Substitutions in a minibinder against Algoriphagus 8-oxo-dGTP diphosphatase

Target sequence: MSSENITPLAVSCALIVQNQQVLAVKRSVGMDLAGYWEFPGGKVETGENPEQCLIREIKEELDLIVELISDLTPSVFDYPGKRIQLIPFLVRIKSGEILLKEHEGAVWLGENELFEVNWAPADIPIVRELKLRWSEFFTN

Starting binder: QPAVAERLILTVPDNPDQQRPLAALLQEVSRRRPAGLRILLRRRLISVGRLTESELEALIAAVRREFPDVEVRRERQ

The predicted pose of the binder on its target:
């Protein structure tokens, strides 16, 4: 039996939206799942909640200040040797321009382009929810 | 008004002070359209797709005027 009880690692991620598009970032060489696309974010640290983590990680990784709009359903995913809980937030850019400090690339994707990149497995349920709720998030 | 098969490849200096104004220009162009441009960012390259021919020519001219250190080329596909 390969499954064991593993406390999930809480990870915040940002669905950064602008101009009827959402930002996907590409994991760099040397990271787990290198070459896969993901929503940017990182591990929730001691002493912060997932929202604080999100704001900190986006500033560190992309040099952006973001404003939280709403949330989406967390995704729990089992990798060999670890379980993660990916906690997604819908955000908009309040100030700054993207600077890729650690990711290999980034692309802005419209609604009909969401599945044109190879998403990390944990992100896939979130991408599906974004697609289903697209008109809600990009009103009018 | 259909998008052309070509895309623009912008090679930018590895300097945030030079990259940020270019990113702002591209997002402004993208905002003016019903559907945003296909903008792919890599370390020193920006690929911009889904341009019409008139948009492609206008963007080339704007980048060359405002960002003379940025290399601009057209690439099919």

All structures and all effects of sequence changes described here are computed, not measured.

Round 1. Introduced into the binder, P16Y/L40Y gives a predicted affinity far below that of the template, the best design so far. In the template, Pro16 in the first helix has no steady contact, while Leu40 in the second strand rests on target Val107. The variant has no reliable docked position, so neither tyrosine can be singled out.

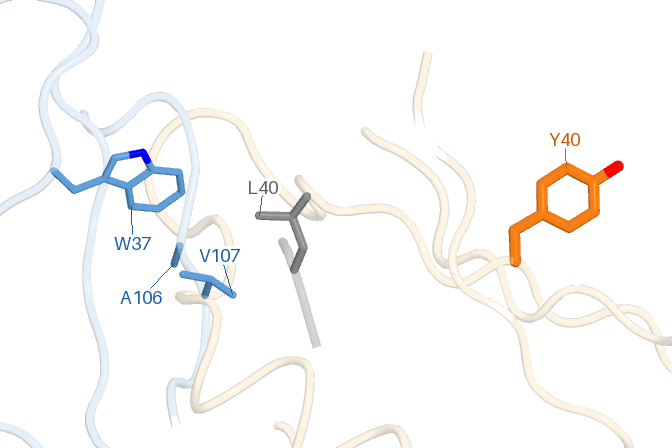
L40Y overlaid on the template's pose near target Trp37, Ala106 and Val107, with the old side chain gray, the new one orange and target residues blue. Dashes in these pictures mark polar contacts in a single prediction; the text follows the consensus of the predictions, so the two can differ.

Round 2. For the binder in complex with the target, G36P/L41F is predicted to enhance affinity. Loop residue Gly36 only grazes target Asn19 and Gln21, whereas proline packs against both. In the second strand, Phe41 keeps leucine's contacts with target Ile98 and Ala106, including the backbone hydrogen bond to Ala106. A stiffer loop or a fuller hydrophobic fit could be responsible. Both substitutions enter the template.

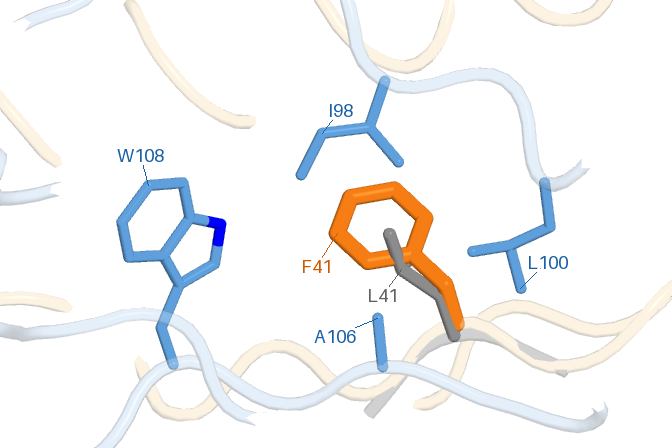
L41F among target Ile98, Leu100, Ala106 and Trp108.

Round 3. The S30Q variant is predicted to associate with the target less readily than the template. Ser30, in the first helix, hardly reaches target Asn19. The longer glutamine packs against it, but the hydrogen bond from binder Gln27 to Asn19 disappears. Packing may be a poor exchange for a hydrogen bond to this polar residue. Ser30 stays.

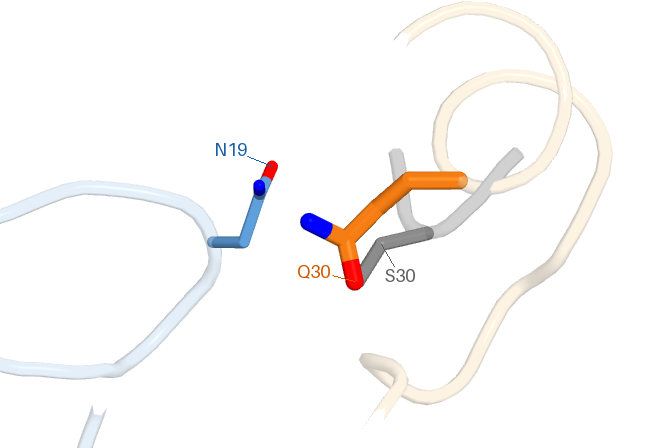
S30Q beside target Asn19.

Round 4. When it comes to F41M/R50Y, predicted binding stays about where it was. Methionine, flexible and hydrophobic, preserves Phe41's contacts with target Ile98 and Ala106. At binder loop position 50, a salt bridge to target Glu113 becomes a tyrosine hydrogen bond. Binder Ser30 also takes over from Gln27 in bonding to target Asn19. Both substitutions look tolerable, though opposing effects could cancel. The template is unchanged.

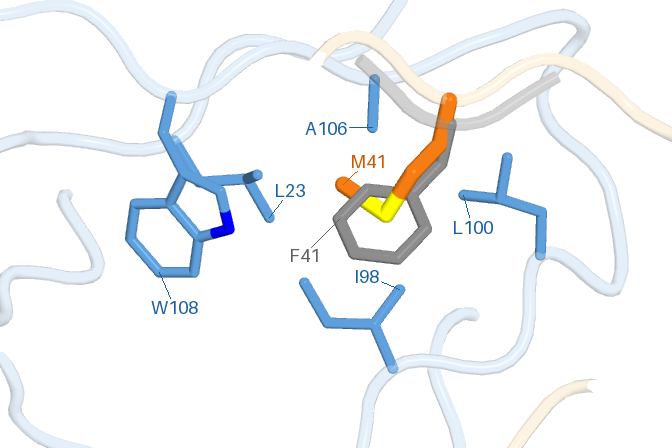
F41M with target Leu23, Ile98, Leu100, Ala106 and Trp108.

Round 5. Introduced alone, F41D severely compromises predicted affinity, and the model cannot place the binder with confidence. Phe41 lies against target Ile98 and Ala106. Aspartate removes the ring and offers these nonpolar residues a charge that is costly to strip of water, the likely reason for the loss. Phe41 stays.

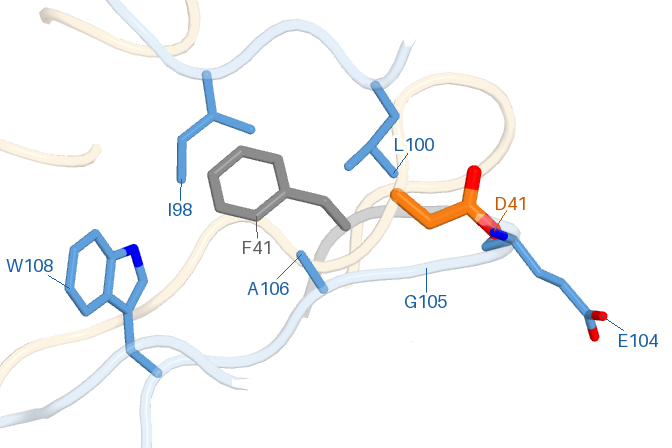
F41D overlaid on the template's pose near target Ile98, Leu100, Ala106 and Trp108.

Round 6. In complex with the target, L37F/F41W/R42F is predicted to reduce affinity sharply, leaving no dependable pose. In the template, loop residue Leu37 makes a backbone hydrogen bond to target Gln21, Phe41 sits on target Ile98 and Ala106, and Arg42 skims target Leu100, Glu104 and Gly105. So much aromatic bulk may crowd the strand, but the individual effects cannot be separated. None is kept.

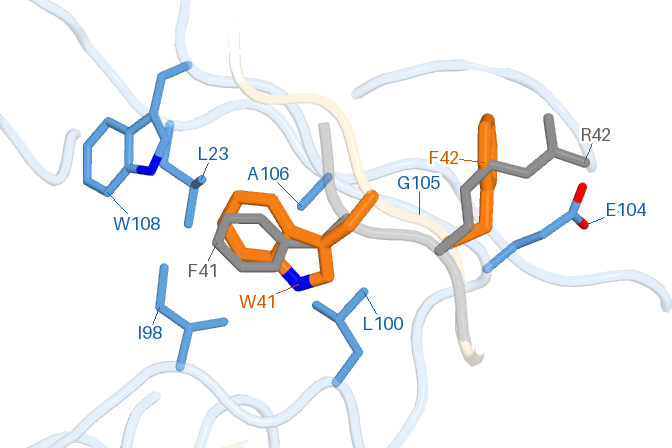
F41W and R42F near target Ile98, Leu100, Glu104, Gly105 and Trp108.

Round 7. The R42A variant is predicted to associate more readily than the template. Arg42, in the second strand, makes only glancing contacts, and alanine likewise just brushes target Glu104 and Gly105. Elsewhere, binder Ser30 gains side-chain and backbone hydrogen bonds to target Asn19 as Gln27 loses its own. In the starting design Arg42 lay near the like charge of target Lys26, so trimming it may relieve repulsion or crowding. Ala42 is carried forward.

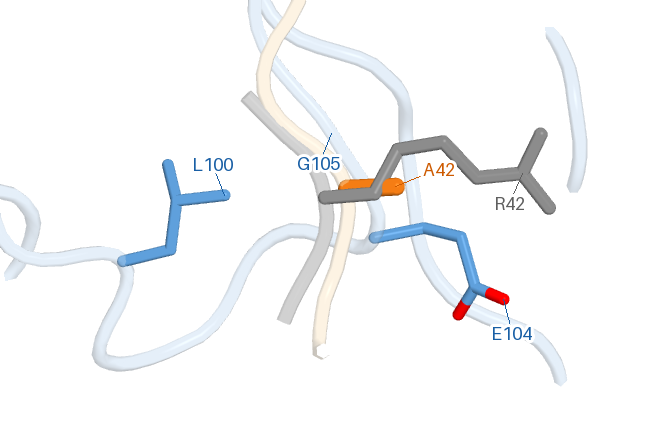
R42A beside target Leu100, Glu104 and Gly105.

Round 8. With R20Q/F41W, predicted binding gets worse. Arg20, in the first helix, forms a salt bridge with target Asp63. Glutamine reduces this to a hydrogen bond, although it adds a bond to the backbone of target Glu97 and packing on target Leu99. Trp41 holds on to target Ala106 but loses Ile98, and target Asn19 switches from binder Ser30 back to Gln27. The lost charge pair or a poorly fitting ring could each matter. The template stands.

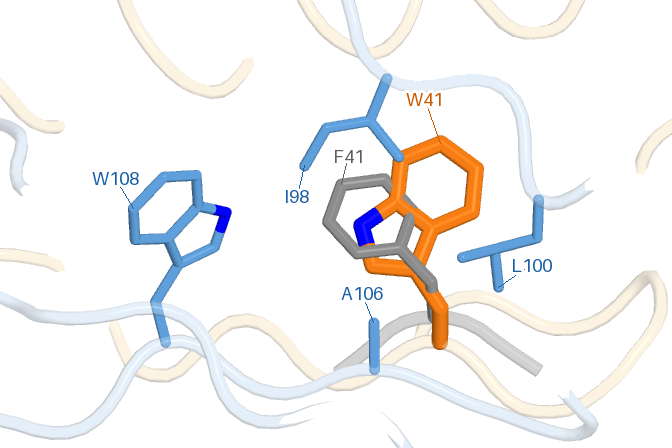
F41W with target Ile98, Leu100, Ala106 and Trp108.

Round 9. Introduced into the binder, L40I/R43Q lowers the expected affinity. Isoleucine packs on target Val107 as leucine does, and loop residue 43 goes from brushing target Glu104 to a backbone hydrogen bond with it. However, binder Ser30 loses its bonds to target Asn19, which may outweigh the gain. Neither substitution is retained.

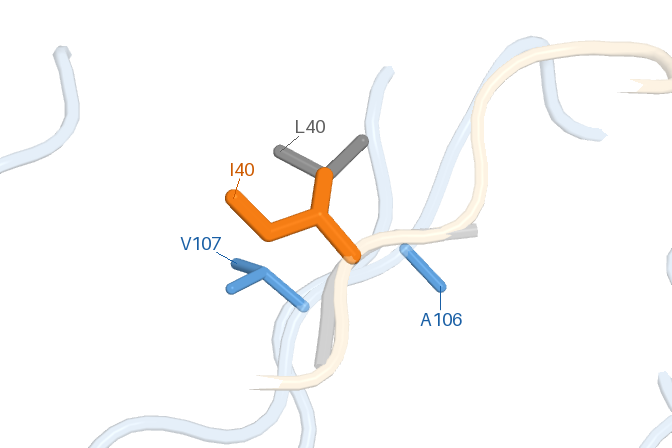
L40I against target Ala106 and Val107.

Round 10. For the complex, I39L/F41S is a strongly affinity-reducing change in the prediction, with no trustworthy binding geometry. Binder Ile39 and Phe41 pair through their backbones with target Trp108 and Ala106, joining strand to strand. Serine is probably too small and polar to cover target Ile98, echoing F41D, though leucine's weaker preference for strands may contribute. The pair is dropped.

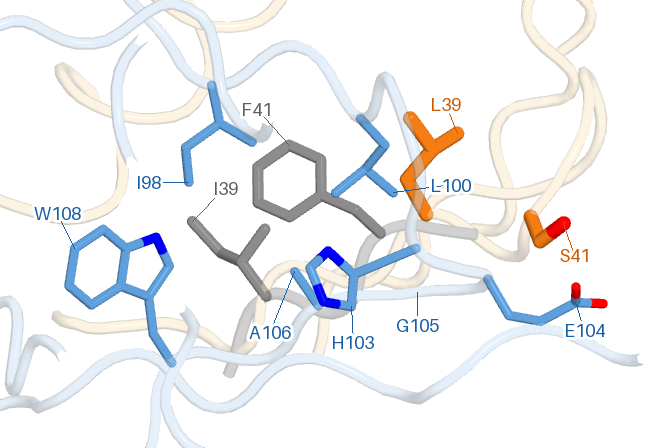
F41S and I39L overlaid on the template's pose near target Ile98, Leu100, Ala106 and Trp108.

Round 11. The P36E/L40R variant is predicted to associate far less readily than the template, and its placement is uncertain. It gives up the proline that packs on target Asn19 and Gln21, and swaps the leucine on target Val107 for a long, positive side chain. Either could unsettle the strand pairing. The template is kept.

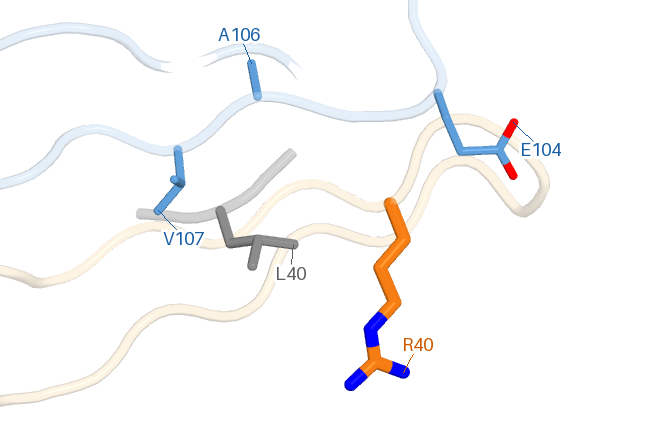
L40R overlaid on the template's pose near target Glu104, Ala106 and Val107.

Round 12. Now, with N15D/L40E, predicted binding gets better. Binder loop position 15 has no steady target contact before or after. Glu40 still packs on target Val107, presumably through its methylene groups, and binder Arg38 now joins it there. Position 40 therefore need not be hydrophobic, but the contacts do not establish which substitution helps. Both join the template.

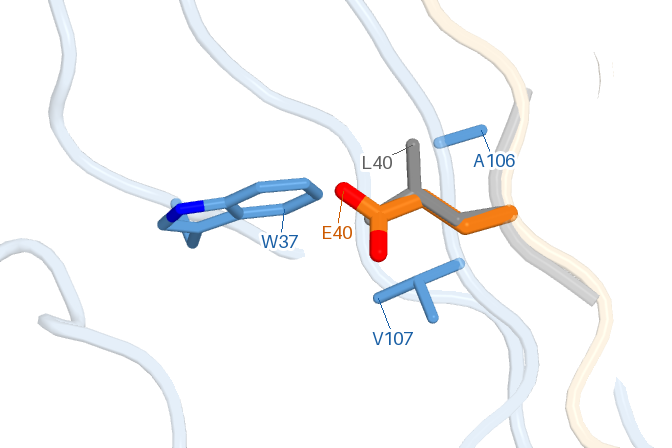
L40E with target Trp37, Ala106 and Val107.

Round 13. Introduced into the updated template, S30Q compromises predicted affinity. Ser30 now hydrogen-bonds to target Asn19, whereas glutamine only packs against it. Along the helix, binder Pro16 leaves target Leu99 and Arg20 stops packing on target Glu97, which binder Ala23 now touches. The longer side chain seems to nudge the helix out of place. Serine remains.

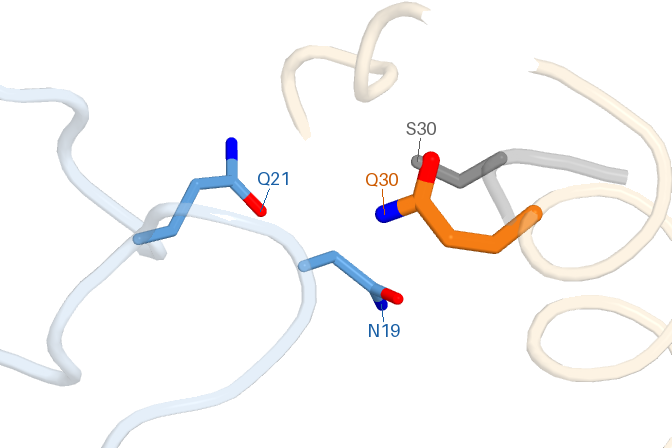
S30Q near target Asn19 and Gln21.

Round 14. For the binder on its target, Q19Y/A24G/L45S is predicted to enhance affinity. In the first helix, Tyr19 packs on target Leu99 as glutamine did, with a broader, less polar face, while Gly24 largely gives up alanine's contact with target Glu97. Position 45, in the third strand, has no steady contact either way. Binder Gln27 moves its hydrogen bond from target Gln18 to Trp108, Phe41 gains packing on that tryptophan, and Arg43 bonds to target Ser28. The interface may be settling more snugly, though no single substitution can take the credit. All three are carried forward.

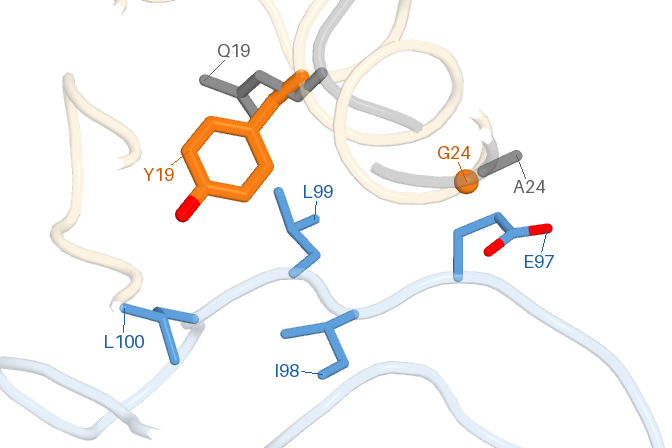
Q19Y and A24G beside target Glu97, Ile98, Leu99 and Leu100.

Round 15. The E6Q/Q18V/S30Q variant is predicted to associate less readily than the template. Binder positions 6, in the first strand, and 18, in the first helix, make no lasting target contact in either form. Gln30 trades serine's hydrogen bonds to target Asn19 for packing, and binder Gln27 loses its bond to target Trp108. Given its earlier results alone, S30Q is the likeliest cause. The template does not change.

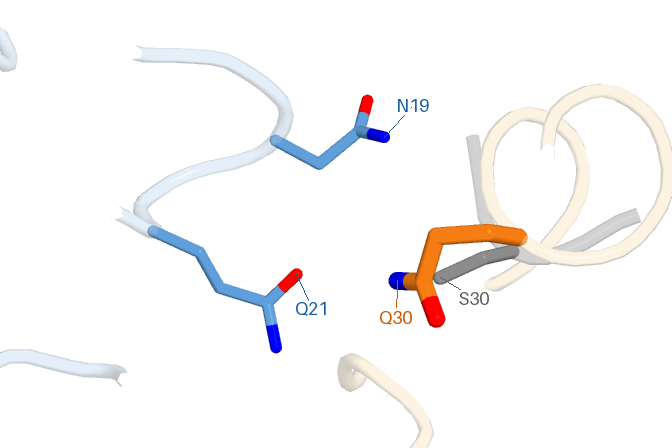
S30Q with target Asn19 and Gln21.

Round 16. When it comes to S30E, predicted binding gets much worse. Glutamate only grazes target Asn19 and Gln21, forfeiting serine's hydrogen bonds, and binder Gln27 again lets go of target Trp108. It is about as long as glutamine, so an unpaired charge probably adds to the penalty for size. Ser30 stays.

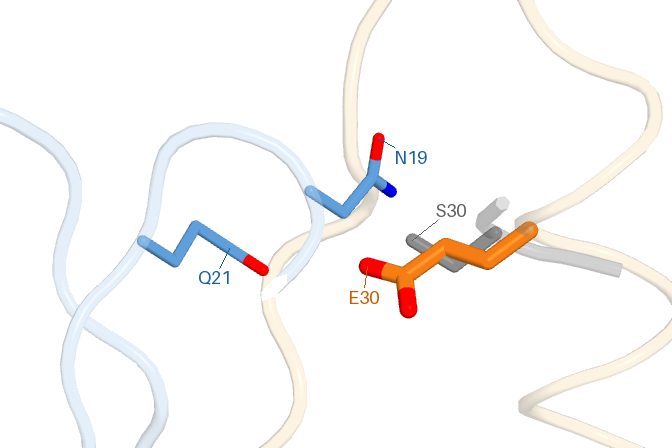
S30E near target Asn19 and Gln21.

The best design comes from round 14 and carries N15D/Q19Y/A24G/G36P/L40E/L41F/R42A/L45S. It has a confidently modelled interface and is predicted to bind far better than the starting design.

Final binder: QPAVAERLILTVPDDPDQYRPLAGLLQEVSRRRPAPLRIEFARRSISVGRLTESELEALIAAVRREFPDVEVRRERQ

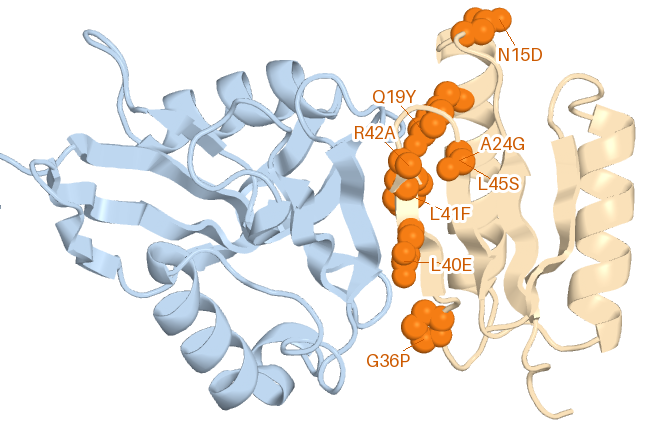
The final complex, with the target pale blue, the binder pale orange and side chains that differ from the start as orange spheres.

The predictions favor a binder that pairs a strand with this target, using the backbones of Ile39 and Phe41 against target Trp108 and Ala106, and that of Leu37 against target Gln21. Position 41 wants a hydrophobic side chain that reaches target Ile98: phenylalanine fits, methionine appears tolerable, and aspartate should be avoided. Variants containing serine or tryptophan there also fare worse. Small alanine beats arginine at position 42. Pro36, on target Asn19 and Gln21, and Glu40, on target Val107, are favored, though each arrived with another substitution.

On the helix, the predictions favor a short hydrogen-bonding serine at position 30 for target Asn19, and disfavor the longer glutamine and especially glutamate. Binder Pro16 and Tyr19 cover target Leu99, while Gln27 bonds to target Glu97 and Trp108. Arginines supply the charge pairs, binder Arg20 with target Asp63, Arg38 with Glu113 and Glu116, and Arg50 with Glu113, although that last arginine appears replaceable. Above all, the predictions disfavor charge at positions 30 and 41, and several bulky additions at once along the pairing strand.